Supplementary Note: Stepwise mutation of a nanobody modelled on the flagellar protein FliJ

The surface covered by the binder is a helical face of the target, where tyrosines, a phenylalanine and a histidine sit among glutamates, lysines and a few aliphatic side chains. It therefore offers both greasy patches to pack against and charges to pair with. The target is the flagellar FliJ protein from Aliikangiella, a member of a family that serves the export apparatus of the bacterial flagellum. The binder is a nanobody of 122 residues. Every structure and every outcome below is a prediction model's reading of the interface; nothing was measured at the bench.

Target sequence: MVRSKRLKPIKKLAQNNEKAAAKALGESLDNHKQELQKLNQLEQYRIEYLTEMEEKVKAGVSGAALQHYHQFLNKLNLAITQQKDVIQKSTEQVDINQDQWKSKHSRTKAISQVMTKIKDKEVKQKEKKESAQIDEMSTQAFIRRQNSNGLG
Starting nanobody sequence: QVQLQESGGGLVQAGGSLRLSCAASGTYLIEYRAGWYRQAPGKEREFVATILPRSRTDYADSVKGRFTISRDNAKNTVYLQMNSLKPEDTAVYYCAVGSILNVGYNGDFDYWGQGTQVTVSS

Modelled complex:
């Protein structure tokens, strides 16, 4: 019975599950990076908008225009706050996917270690049989030479 | 409602210059990133230039050093100065703006103008 051969489908399934988990982790990392980039853009726009508002106030601005600037700044601040919440959720998803990948990786590694151990035993048993066969053949050849030496 | 009106297109000889204008109404341009795109007959619309509210700019490689995008927030207008024009620059040029509140990876634009024809003769 070839026990290492029976583990090949199990290892393949574990490898496929690990690859799927790695892909999911990679996608969540890319999404997290994208959400961070959005926050950086919003914060840069806030700086630029505040600078423009200060310049307009120094030059003189109507009360209606000033009220418009403040209302838009409030919307921008809300967008930043909402984006921070999105980033927190994306961090949680990365953590979940990382734990899942670690679990699948550990399973693949454990199966591979068991297969290697069984294969090493199979190789050692084959080498023992081959050595015994060679010794038997050498013994038979020696016996045949001894039987033929008395003739000649 | 935000409306965009391009002007300044026309026929020009190679090596010449044109200045395109895009006048916005119904909003304050400081709340938008703005850009210029162009579409030649039988080709896809392609990026030309963008400008953020405080004048950070980006350009397509094919126009760097020849075109300059600018904005005048007081006049609510975006400009494209096109110098050293080539026959390859022949296209309909579109002005576009996108709210800075909508930060997408591709810089989605919410409003587009009707376009202005630029024709560069050899």
């Amino acid at each position: 019975m070839v026990r290492s051969k029976r583990l090949k489908p199990i290892k393949k399934l574990a490898q496929n599950n690990e690859k799927a988990a790695a892909k999911a982790l990679g996608e969540s990392l890319d999404n997290h990076k994208q959400e961070l980039q959005k926050l950086n853009q919003l914060e840069q726009y806030r700086i630029e908008y505040l600078t423009e508002m200060e310049e307009k106030v120094k030059a003189g601005v109507s009360g209606a225009a000033l009220q418009h600037y403040h209302q838009f700044l409030n919307k921008l601040n809300l967008a930043i706050t909402q984006q921070k919440d999105v980033i927190q959720k994306s961090t949680e998803q990365v953590d979940i996917n990382q734990d899942q990948w670690k679990s699948k990786h550990s399973r693949t590694k454990a199966i591979s270690q068991v297969m290697t151990k069984i294969k090493d035993k199979e190789v050692k048993q084959k080498e023992k049989k081959e050595s015994a066969q060679i010794d038997e053949m050498s013994t038979q050849a020696f016996i045949r030479r001894q039987n033929s030496n008395g003739l000649g | 409602q935000v409306q965009l009106q391009e002007s300044g297109g026309g026929l020009v000889q190679a090596g010449g210059s044109l200045r395109l204008s895009c006048a916005a109404s119904g909003t304050y341009l400081i709340e938008y990133r703005a850009g210029w795109y162009r579409q030649a007959p039988g080709k896809e619309r392609e990026f030309v230039a963008t400008i953020l509210p405080r004048s950070r700019t980006d350009y397509a490689d094919s126009v760097k050093g020849r075109f300059t995008i600018s904005r005048d927030n007081a006049k609510n207008t975006v400009y494209l100065q096109m110098n050293s024009l080539k026959p390859e620059d022949t296209a309909v040029y579109y002005c576009a703006v996108g709210s800075i509140l909508n930060v997408g990876y591709n810089g989605d634009f919410d409003y587009w103008g009707q376009g202005t024809q630029v024709t560069v003769s050899s």

In the starting model, CDR1 placed Tyr28 on target His68, Ile30 on target Tyr49 and Glu52, and Glu31 among target Tyr49, His68 and Phe72. In CDR2, Leu52 and Pro53 lay on target Tyr45, while Arg54 met target Glu48, Glu52 and Glu55. In CDR3, Ile100 and Leu101 covered target Tyr45, Phe72, Lys75 and Leu76, and Val103 reached target Lys38, Gln41 and Leu42. This design was the first template. Each step mutated the current template, which was replaced only when a variant ranked better.

Step 1 combined Arg33 to Pro, Arg54 to Lys and Ile100 to Val. Arg33 made only marginal contact with target Tyr45, Arg54 formed salt bridges with target Glu52 and Glu55, and Ile100 packed on target Tyr45 and Phe72. The combination is predicted to be strongly deleterious, and the template was kept. The variant's placement was too uncertain to read contacts. Proline restricts the backbone, which may have disturbed CDR1, but the three mutations were not separated.

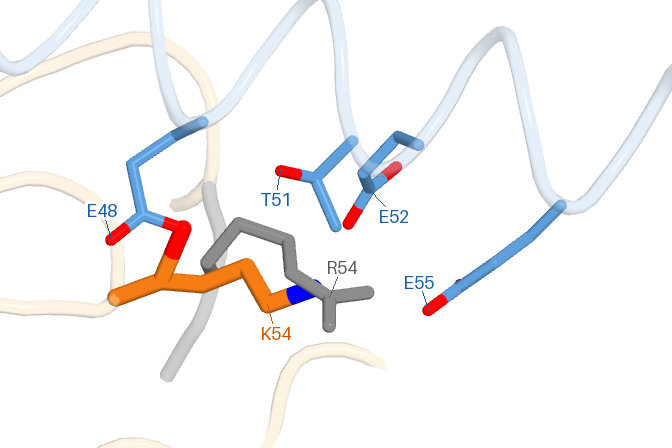
Arg54 to Lys, with the old side chain in gray, the new one in orange and target residues Glu48, Thr51, Glu52 and Glu55 in blue. These views use one predicted model apiece and draw its polar contacts as dashes; the discussion ignores those that don't recur across predictions.

Step 2 paired Tyr28 to Leu with Val103 to Arg. Tyr28 packed on target His68, and Val103 on target Lys38, Gln41 and Leu42. The pair is predicted to weaken binding, so the template stood. No reliable pose emerged. One plausible factor is that Arg103 would bring positive charge towards target Lys38.

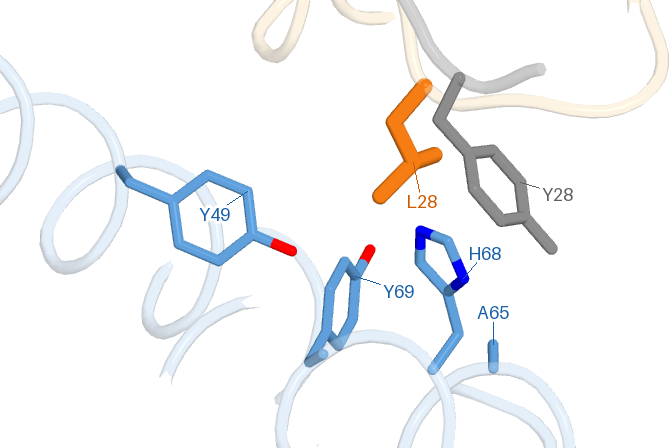
Tyr28 to Leu, shown with target residues Tyr49, Ala65, His68 and Tyr69.

Step 3 joined Ile30 to Arg with Arg54 to Lys. Ile30 lay against target Tyr49 and Glu52, close to the glutamates engaged by Arg54. The double mutant is computed to be unfavorable and was not carried forward. Its interface could not be read with confidence. Both new residues are positively charged near target glutamates, so simple charge pairing does not explain the result.

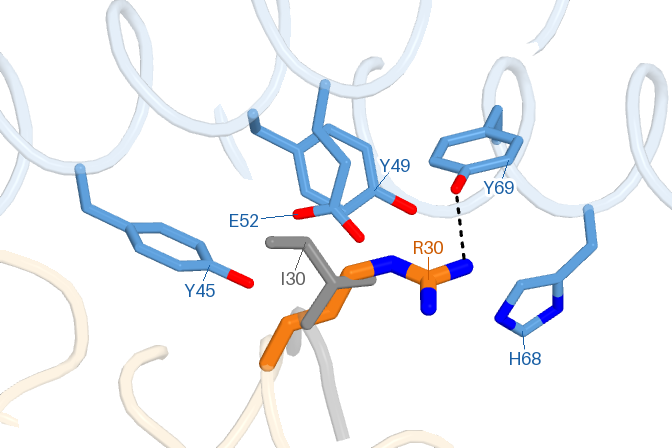
Ile30 to Arg, shown with target residues Tyr45, Tyr49, Glu52, His68 and Tyr69.

Step 4 tried Ile30 to Glu alongside Tyr105 to Met. Ile30 had the same contacts with target Tyr49 and Glu52, and Tyr105 only grazed target Gln37. Together the mutations are predicted to destabilize the complex, leaving the template unchanged. Glu30 packed on target Tyr49 and Tyr69, hydrogen-bonded to Tyr69 and formed a salt bridge with target Lys56. Elsewhere, binder Arg56 paired with target Glu48 and binder Asn73 hydrogen-bonded to target Glu52, but binder Glu31 lost its packing on target Tyr49. Met105 had no lasting contact. Repulsion between Glu30 and nearby target Glu52 may have outweighed the gains.

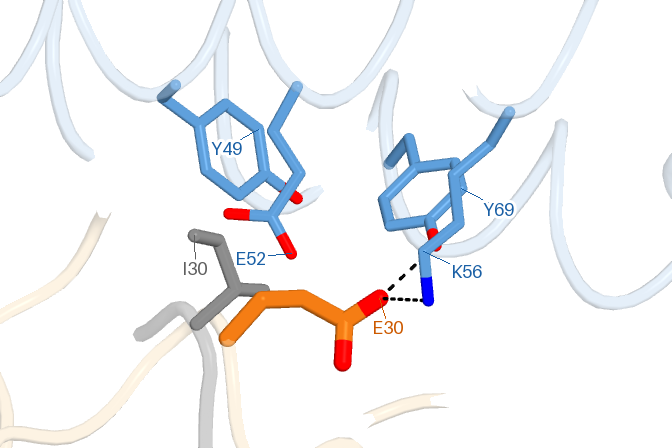
Ile30 to Glu, shown with target residues Tyr49, Glu52, Lys56 and Tyr69.

Step 5 changed two neighbors, Ile30 to Phe and Glu31 to Thr. Ile30 packed on target Tyr49 and Glu52; Glu31 packed on target Tyr49, His68 and Phe72 and hydrogen-bonded to His68. This pair is predicted to be severely damaging, and the template remained in place. With no dependable pose, neither mutation can be singled out and the cause stays open.

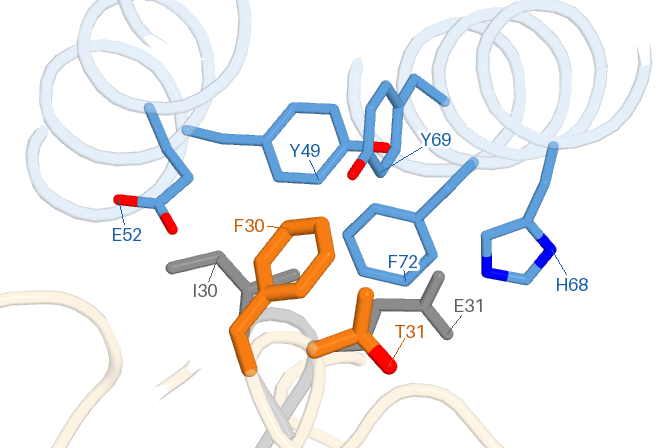
Ile30 to Phe and Glu31 to Thr, shown with target residues Tyr49, Glu52, His68, Tyr69 and Phe72.

Step 6 moved to CDR3 with Ile100 to Trp and Tyr105 to Leu. Ile100 sat on target Tyr45 and Phe72, while Tyr105 had only its slight contact with target Gln37. The change is predicted to weaken binding greatly, and it was dropped. The new contacts were not resolved. Tryptophan is much larger than isoleucine and may not have fitted beside those two aromatic rings.

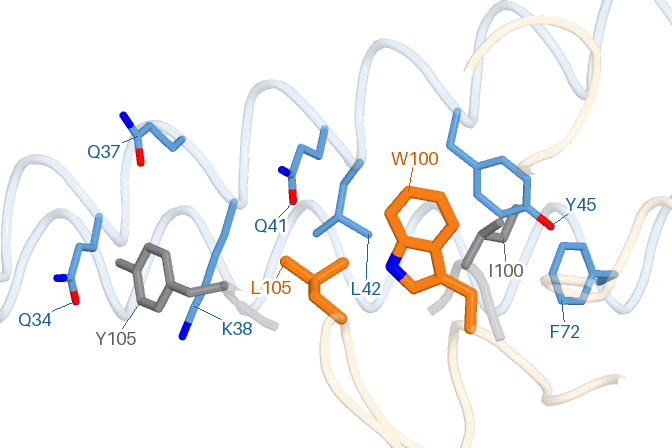
Ile100 to Trp and Tyr105 to Leu, shown with target residues Gln34, Gln37, Lys38, Gln41, Leu42, Tyr45 and Phe72.

Step 7 made two conservative mutations, Ile30 to Met and Ile100 to Val. The old residues packed on target Tyr49 and Glu52, and on target Tyr45 and Phe72, respectively. The result is predicted to be neutral, so the template did not change. Met30 kept its packing and its backbone gained a hydrogen bond to target Tyr45; Val100 kept both aromatic contacts. Similar size and greasy character probably account for the small effect.

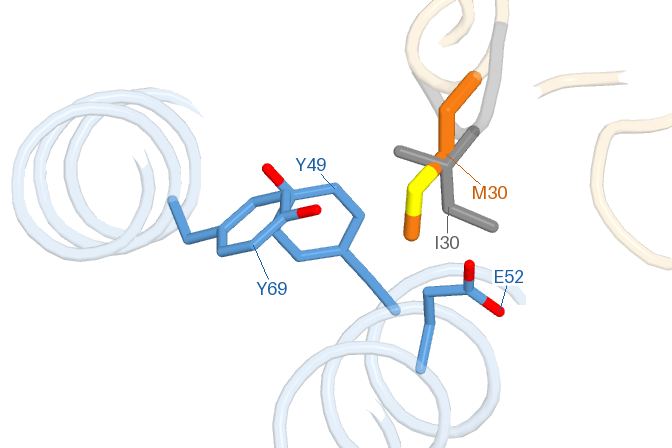
Ile30 to Met, shown with target residues Tyr49, Glu52 and Tyr69.

Step 8 combined Glu31 to Ser, Leu52 to Gly and Asn106 to Gly. Glu31 touched target Tyr49, His68 and Phe72, Leu52 packed on target Tyr45, and Asn106 had no steady contact. The trio is predicted to be tolerated, with little change either way, and the template was retained. Ser31 kept the hydrogen bond to target His68 and the packing on Phe72, whereas Gly52 only skimmed target Glu48. New packing by binder Tyr28 on target Ala65, Ile30 on Tyr69 and Pro53 on Glu48 may have offset the lost contacts.

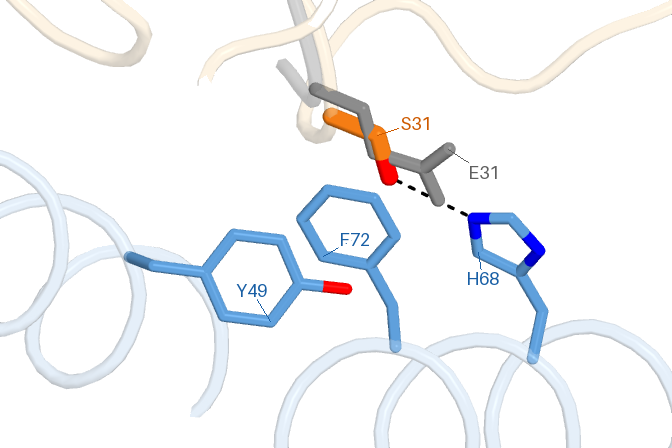
Glu31 to Ser, shown with target residues Tyr49, His68 and Phe72.

Step 9 coupled Leu52 to Met with Val103 to Thr. Leu52 rested on target Tyr45, and Val103 on target Lys38, Gln41 and Leu42. The pair is computed to be unfavorable, and the earlier template continued. Met52 lost steady contact with the target, while Thr103 kept Lys38 and Leu42 but not Gln41. Reduced packing is the likely reason, although the two losses cannot be weighed separately.

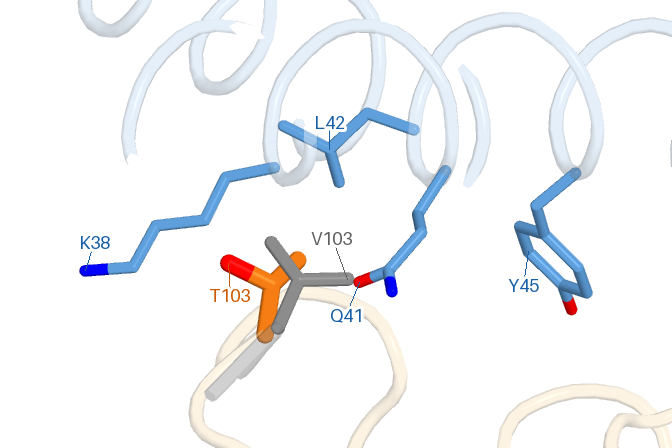
Val103 to Thr, shown with target residues Lys38, Gln41, Leu42 and Tyr45.

Step 10 altered adjacent CDR3 residues, Gly104 to Asp and Tyr105 to Asn. Gly104 made no steady contact, and Tyr105 barely reached target Gln37. The double mutant is predicted to be beneficial and became the new template. Asp104 formed a salt bridge with target Lys38, though it also lay near the like charge of target Glu35; Asn105 had no steady contact. The new pairing of opposite charges probably helped, but Asn105 was not tested alone.

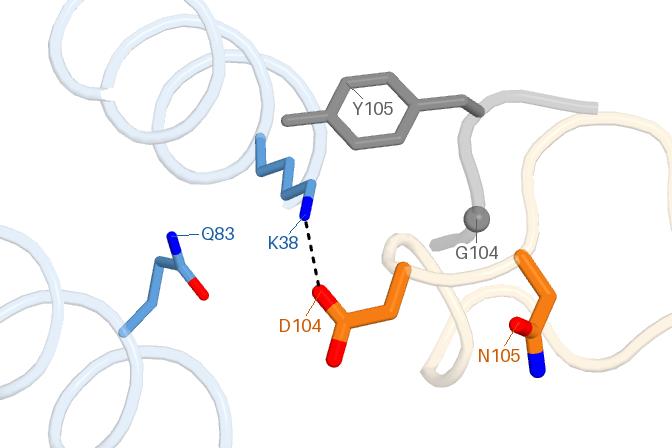
Gly104 to Asp and Tyr105 to Asn, with the old binder laid onto the new pose and target residues Lys38 and Gln83 drawn.

Step 11, built on that template, introduced Arg54 to His and Leu101 to Met. Arg54 packed on target Glu48 and bridged Glu52 and Glu55; Leu101 packed on target Phe72, Lys75 and Leu76. The mutations are predicted to be deleterious, and they were set aside. His54 packed on target Tyr45 and Glu48 and hydrogen-bonded to Glu48 through both backbone and side chain, but the salt bridges were gone. Met101 kept all of leucine's contacts. These contacts do not settle which mutation mattered.

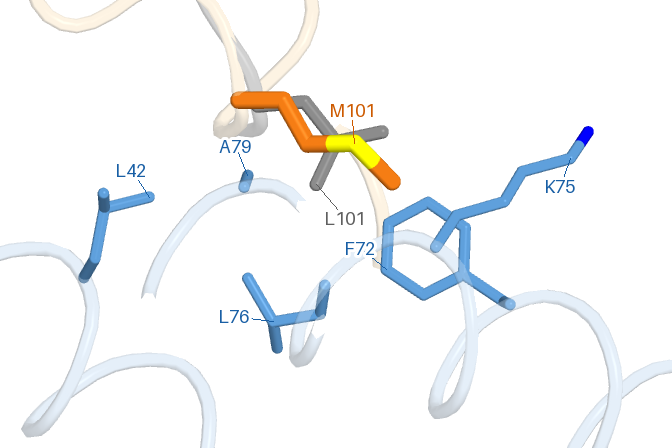
Leu101 to Met, shown with target residues Leu42, Phe72, Lys75, Leu76 and Ala79.

Step 12 placed Arg54 to Lys beside Arg56 to Tyr. Arg54 had its glutamate contacts, and Arg56 had no steady partner. The pair is predicted to destabilize the complex strongly, so the template from step 10 was kept. The pose was unreliable. Lysine retains the positive charge at position 54, so a change of charge there cannot be the explanation.

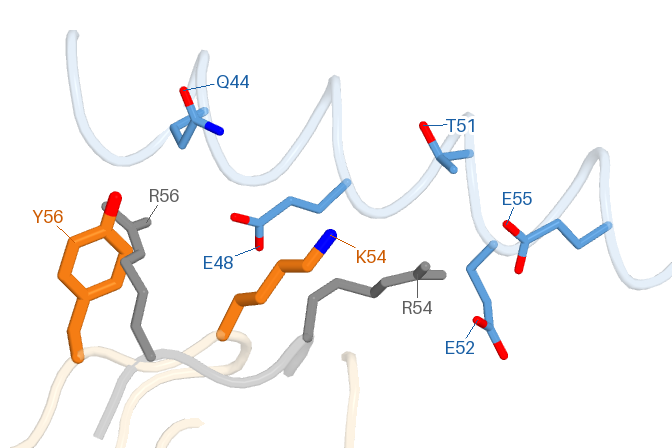
Arg54 to Lys and Arg56 to Tyr, shown with target residues Gln44, Glu48, Thr51, Glu52 and Glu55.

Step 13 matched Arg54 to Lys with Leu101 to Tyr. Again Arg54 engaged the target glutamates, and Leu101 covered target Phe72, Lys75 and Leu76. A large loss of binding is predicted, and the template was unaltered. No contacts could be assigned with confidence. Tyrosine is bulkier and more polar than leucine, which may suit this patch poorly.

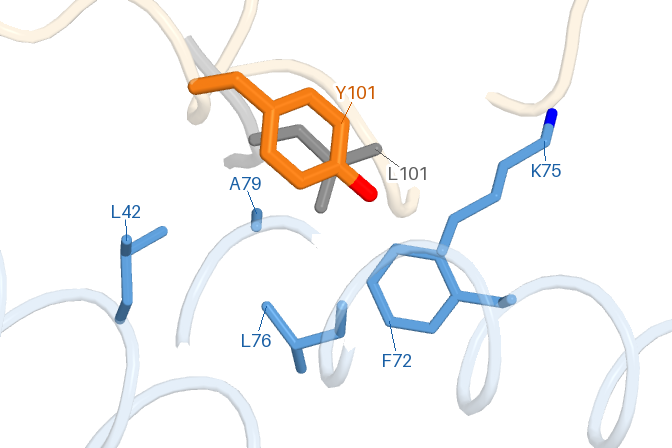
Leu101 to Tyr, shown with target residues Leu42, Phe72, Lys75, Leu76 and Ala79.

Step 14 brought together Ile30 to Phe, Leu52 to Glu and Ile100 to Val. Ile30 packed on target Tyr49 and Glu52, Leu52 on target Tyr45, and Ile100 on target Tyr45 and Phe72. The trio is predicted to be advantageous and was adopted as the template. Phe30 packed on target Tyr49, His68, Tyr69 and Phe72, with a backbone hydrogen bond to Tyr49. Glu52 hydrogen-bonded to target Tyr45, and Val100 added Tyr49 to its contacts. Binder Tyr28 gained a hydrogen bond to target His68 and Pro53 packed on Tyr49, while Glu31 lost its hydrogen bonds to Tyr49 and His68 and its packing on Tyr49. Phe30's broader aromatic packing is a likely contributor, not an isolated cause.

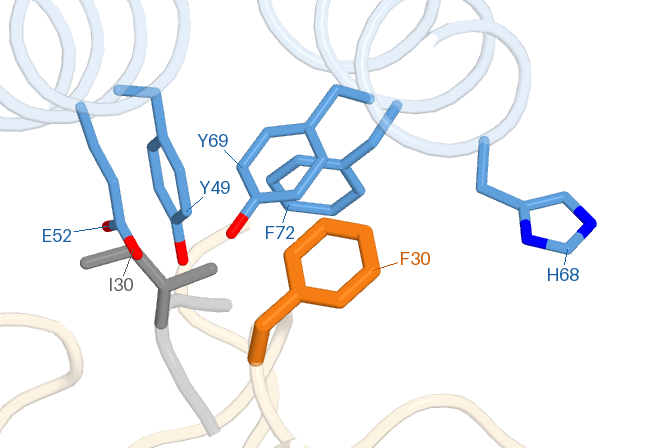
Ile30 to Phe, shown with target residues Tyr49, Glu52, His68, Tyr69 and Phe72.

Step 15 mutated Tyr32 to Asp, Pro53 to Ile and Arg56 to Gln. Tyr32 lightly touched target Tyr49, Pro53 packed on target Tyr45 and Tyr49, and Arg56 formed a salt bridge with target Glu48. The set is predicted to be highly damaging, and the step 14 template was retained. No firm pose was obtained. Glutamine is uncharged and cannot replace that salt bridge, which may be part of the reason.

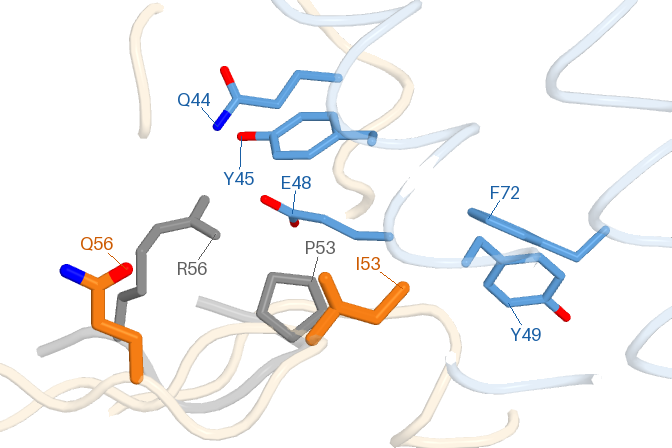
Pro53 to Ile and Arg56 to Gln, shown with target residues Gln44, Tyr45, Glu48, Tyr49 and Phe72.

Step 16 tested Phe30 to Leu, Pro53 to Leu and Leu101 to Phe. Phe30 held target Tyr49, His68, Tyr69 and Phe72, Pro53 covered Tyr45 and Tyr49, and Leu101 lay on Phe72, Lys75 and Leu76. Binding is predicted to weaken sharply, and the variant was discarded. Leu30 packed on target Tyr49, Glu52 and Tyr69, losing His68, Phe72 and the backbone hydrogen bond. Leu53 packed on Tyr45 and Glu48 with a backbone hydrogen bond to Glu48, and Phe101 added Ala79. Binder Tyr28 lost its hydrogen bond to His68, and Val100 its contact with Tyr49. The loss of aromatic packing at position 30 may have contributed.

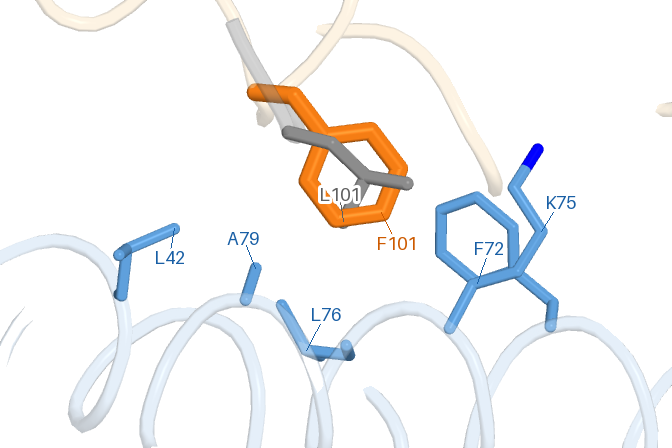
Leu101 to Phe, shown with target residues Leu42, Phe72, Lys75, Leu76 and Ala79.

Step 17 joined Pro53 to Val, Val100 to Leu and Leu101 to Trp. Pro53 packed on target Tyr45 and Tyr49, Val100 on those tyrosines and Phe72, and Leu101 on Phe72, Lys75 and Leu76. The trio is computed to be very unfavorable, and the template was maintained. Its contacts could not be read reliably. Added bulk at positions 100 and 101 may have crowded the interface.

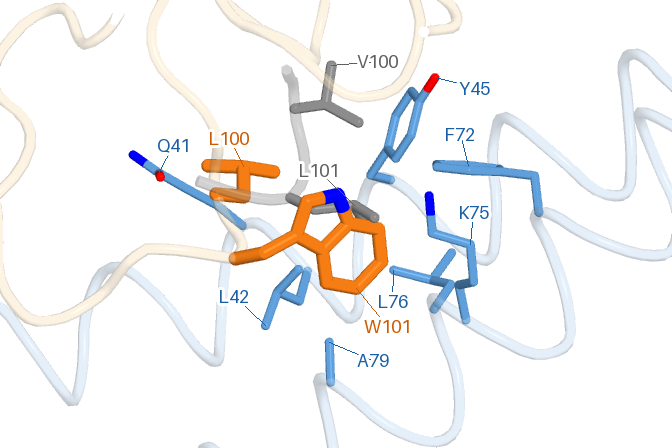
Val100 to Leu and Leu101 to Trp, shown with target residues Gln41, Leu42, Tyr45, Phe72, Lys75, Leu76 and Ala79.

Step 18 paired Arg54 to Phe with Gly98 to Ala. Arg54 packed on target Glu48 and formed a salt bridge with Glu55, while Gly98 had no steady contact. The pair is predicted to stabilize the complex, and it replaced the template. Phe54 packed on target Glu48, Tyr49, Glu52 and Tyr69; Ala98 still touched nothing steadily. Aromatic packing on the two tyrosines probably compensated for the lost salt bridge, though Ala98 was not tested separately.

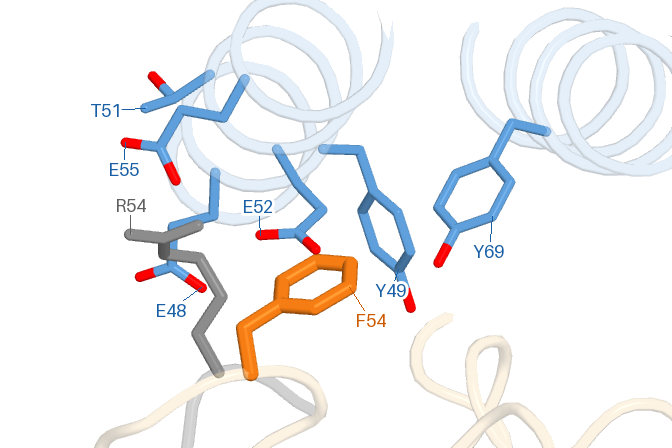
Arg54 to Phe, shown with target residues Glu48, Tyr49, Thr51, Glu52, Glu55 and Tyr69.

The step 18 variant was the best overall and is predicted to be far better than the starting design, although its modelled interface carries only moderate confidence. It differs from the start by Ile30 to Phe, Leu52 to Glu, Arg54 to Phe, Gly98 to Ala, Ile100 to Val, Gly104 to Asp and Tyr105 to Asn.

Final nanobody sequence: QVQLQESGGGLVQAGGSLRLSCAASGTYLFEYRAGWYRQAPGKEREFVATIEPFSRTDYADSVKGRFTISRDNAKNTVYLQMNSLKPEDTAVYYCAVASVLNVDNNGDFDYWGQGTQVTVSS

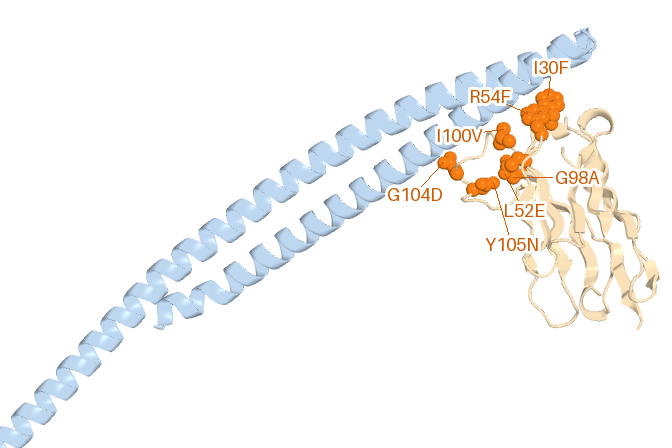
The whole final complex, with the target in pale blue, the binder in pale orange and the side chains that differ from the start as orange spheres.

Taken together, the predictions favor a binder that lays aromatic side chains from CDR1 and CDR2 over target Tyr49 and Tyr69. Phe30 and Phe54 fill this role in the best design, but both arrived with other mutations, and Phe30 also appeared in a failed pair with Thr31. Arginine and glutamate at position 30 appeared only in losing pairs. At position 54, lysine and histidine also appeared only in losing combinations, so a polar residue there is a doubtful choice.

In CDR3, the predictions favor a small aliphatic residue at position 100, where valine kept its contacts with target Tyr45 and Phe72, and leucine at position 101 against target Phe72, Lys75 and Leu76. Larger residues at position 100, and every replacement tried at 101, came in losing combinations. Valine is the safer choice at 103, and an acidic residue at 104 can pair with target Lys38.

In CDR2, proline at 53 and arginine at 56, which pairs with target Glu48, are best kept, since their replacements appeared only in losing sets. Position 52 is less clear: glycine was tolerated and glutamate was part of a gain, each alongside other mutations. The main things to avoid are extra bulk against the target's Tyr45 and Phe72 patch, negative charge near target Glu52 and positive charge near target Lys38.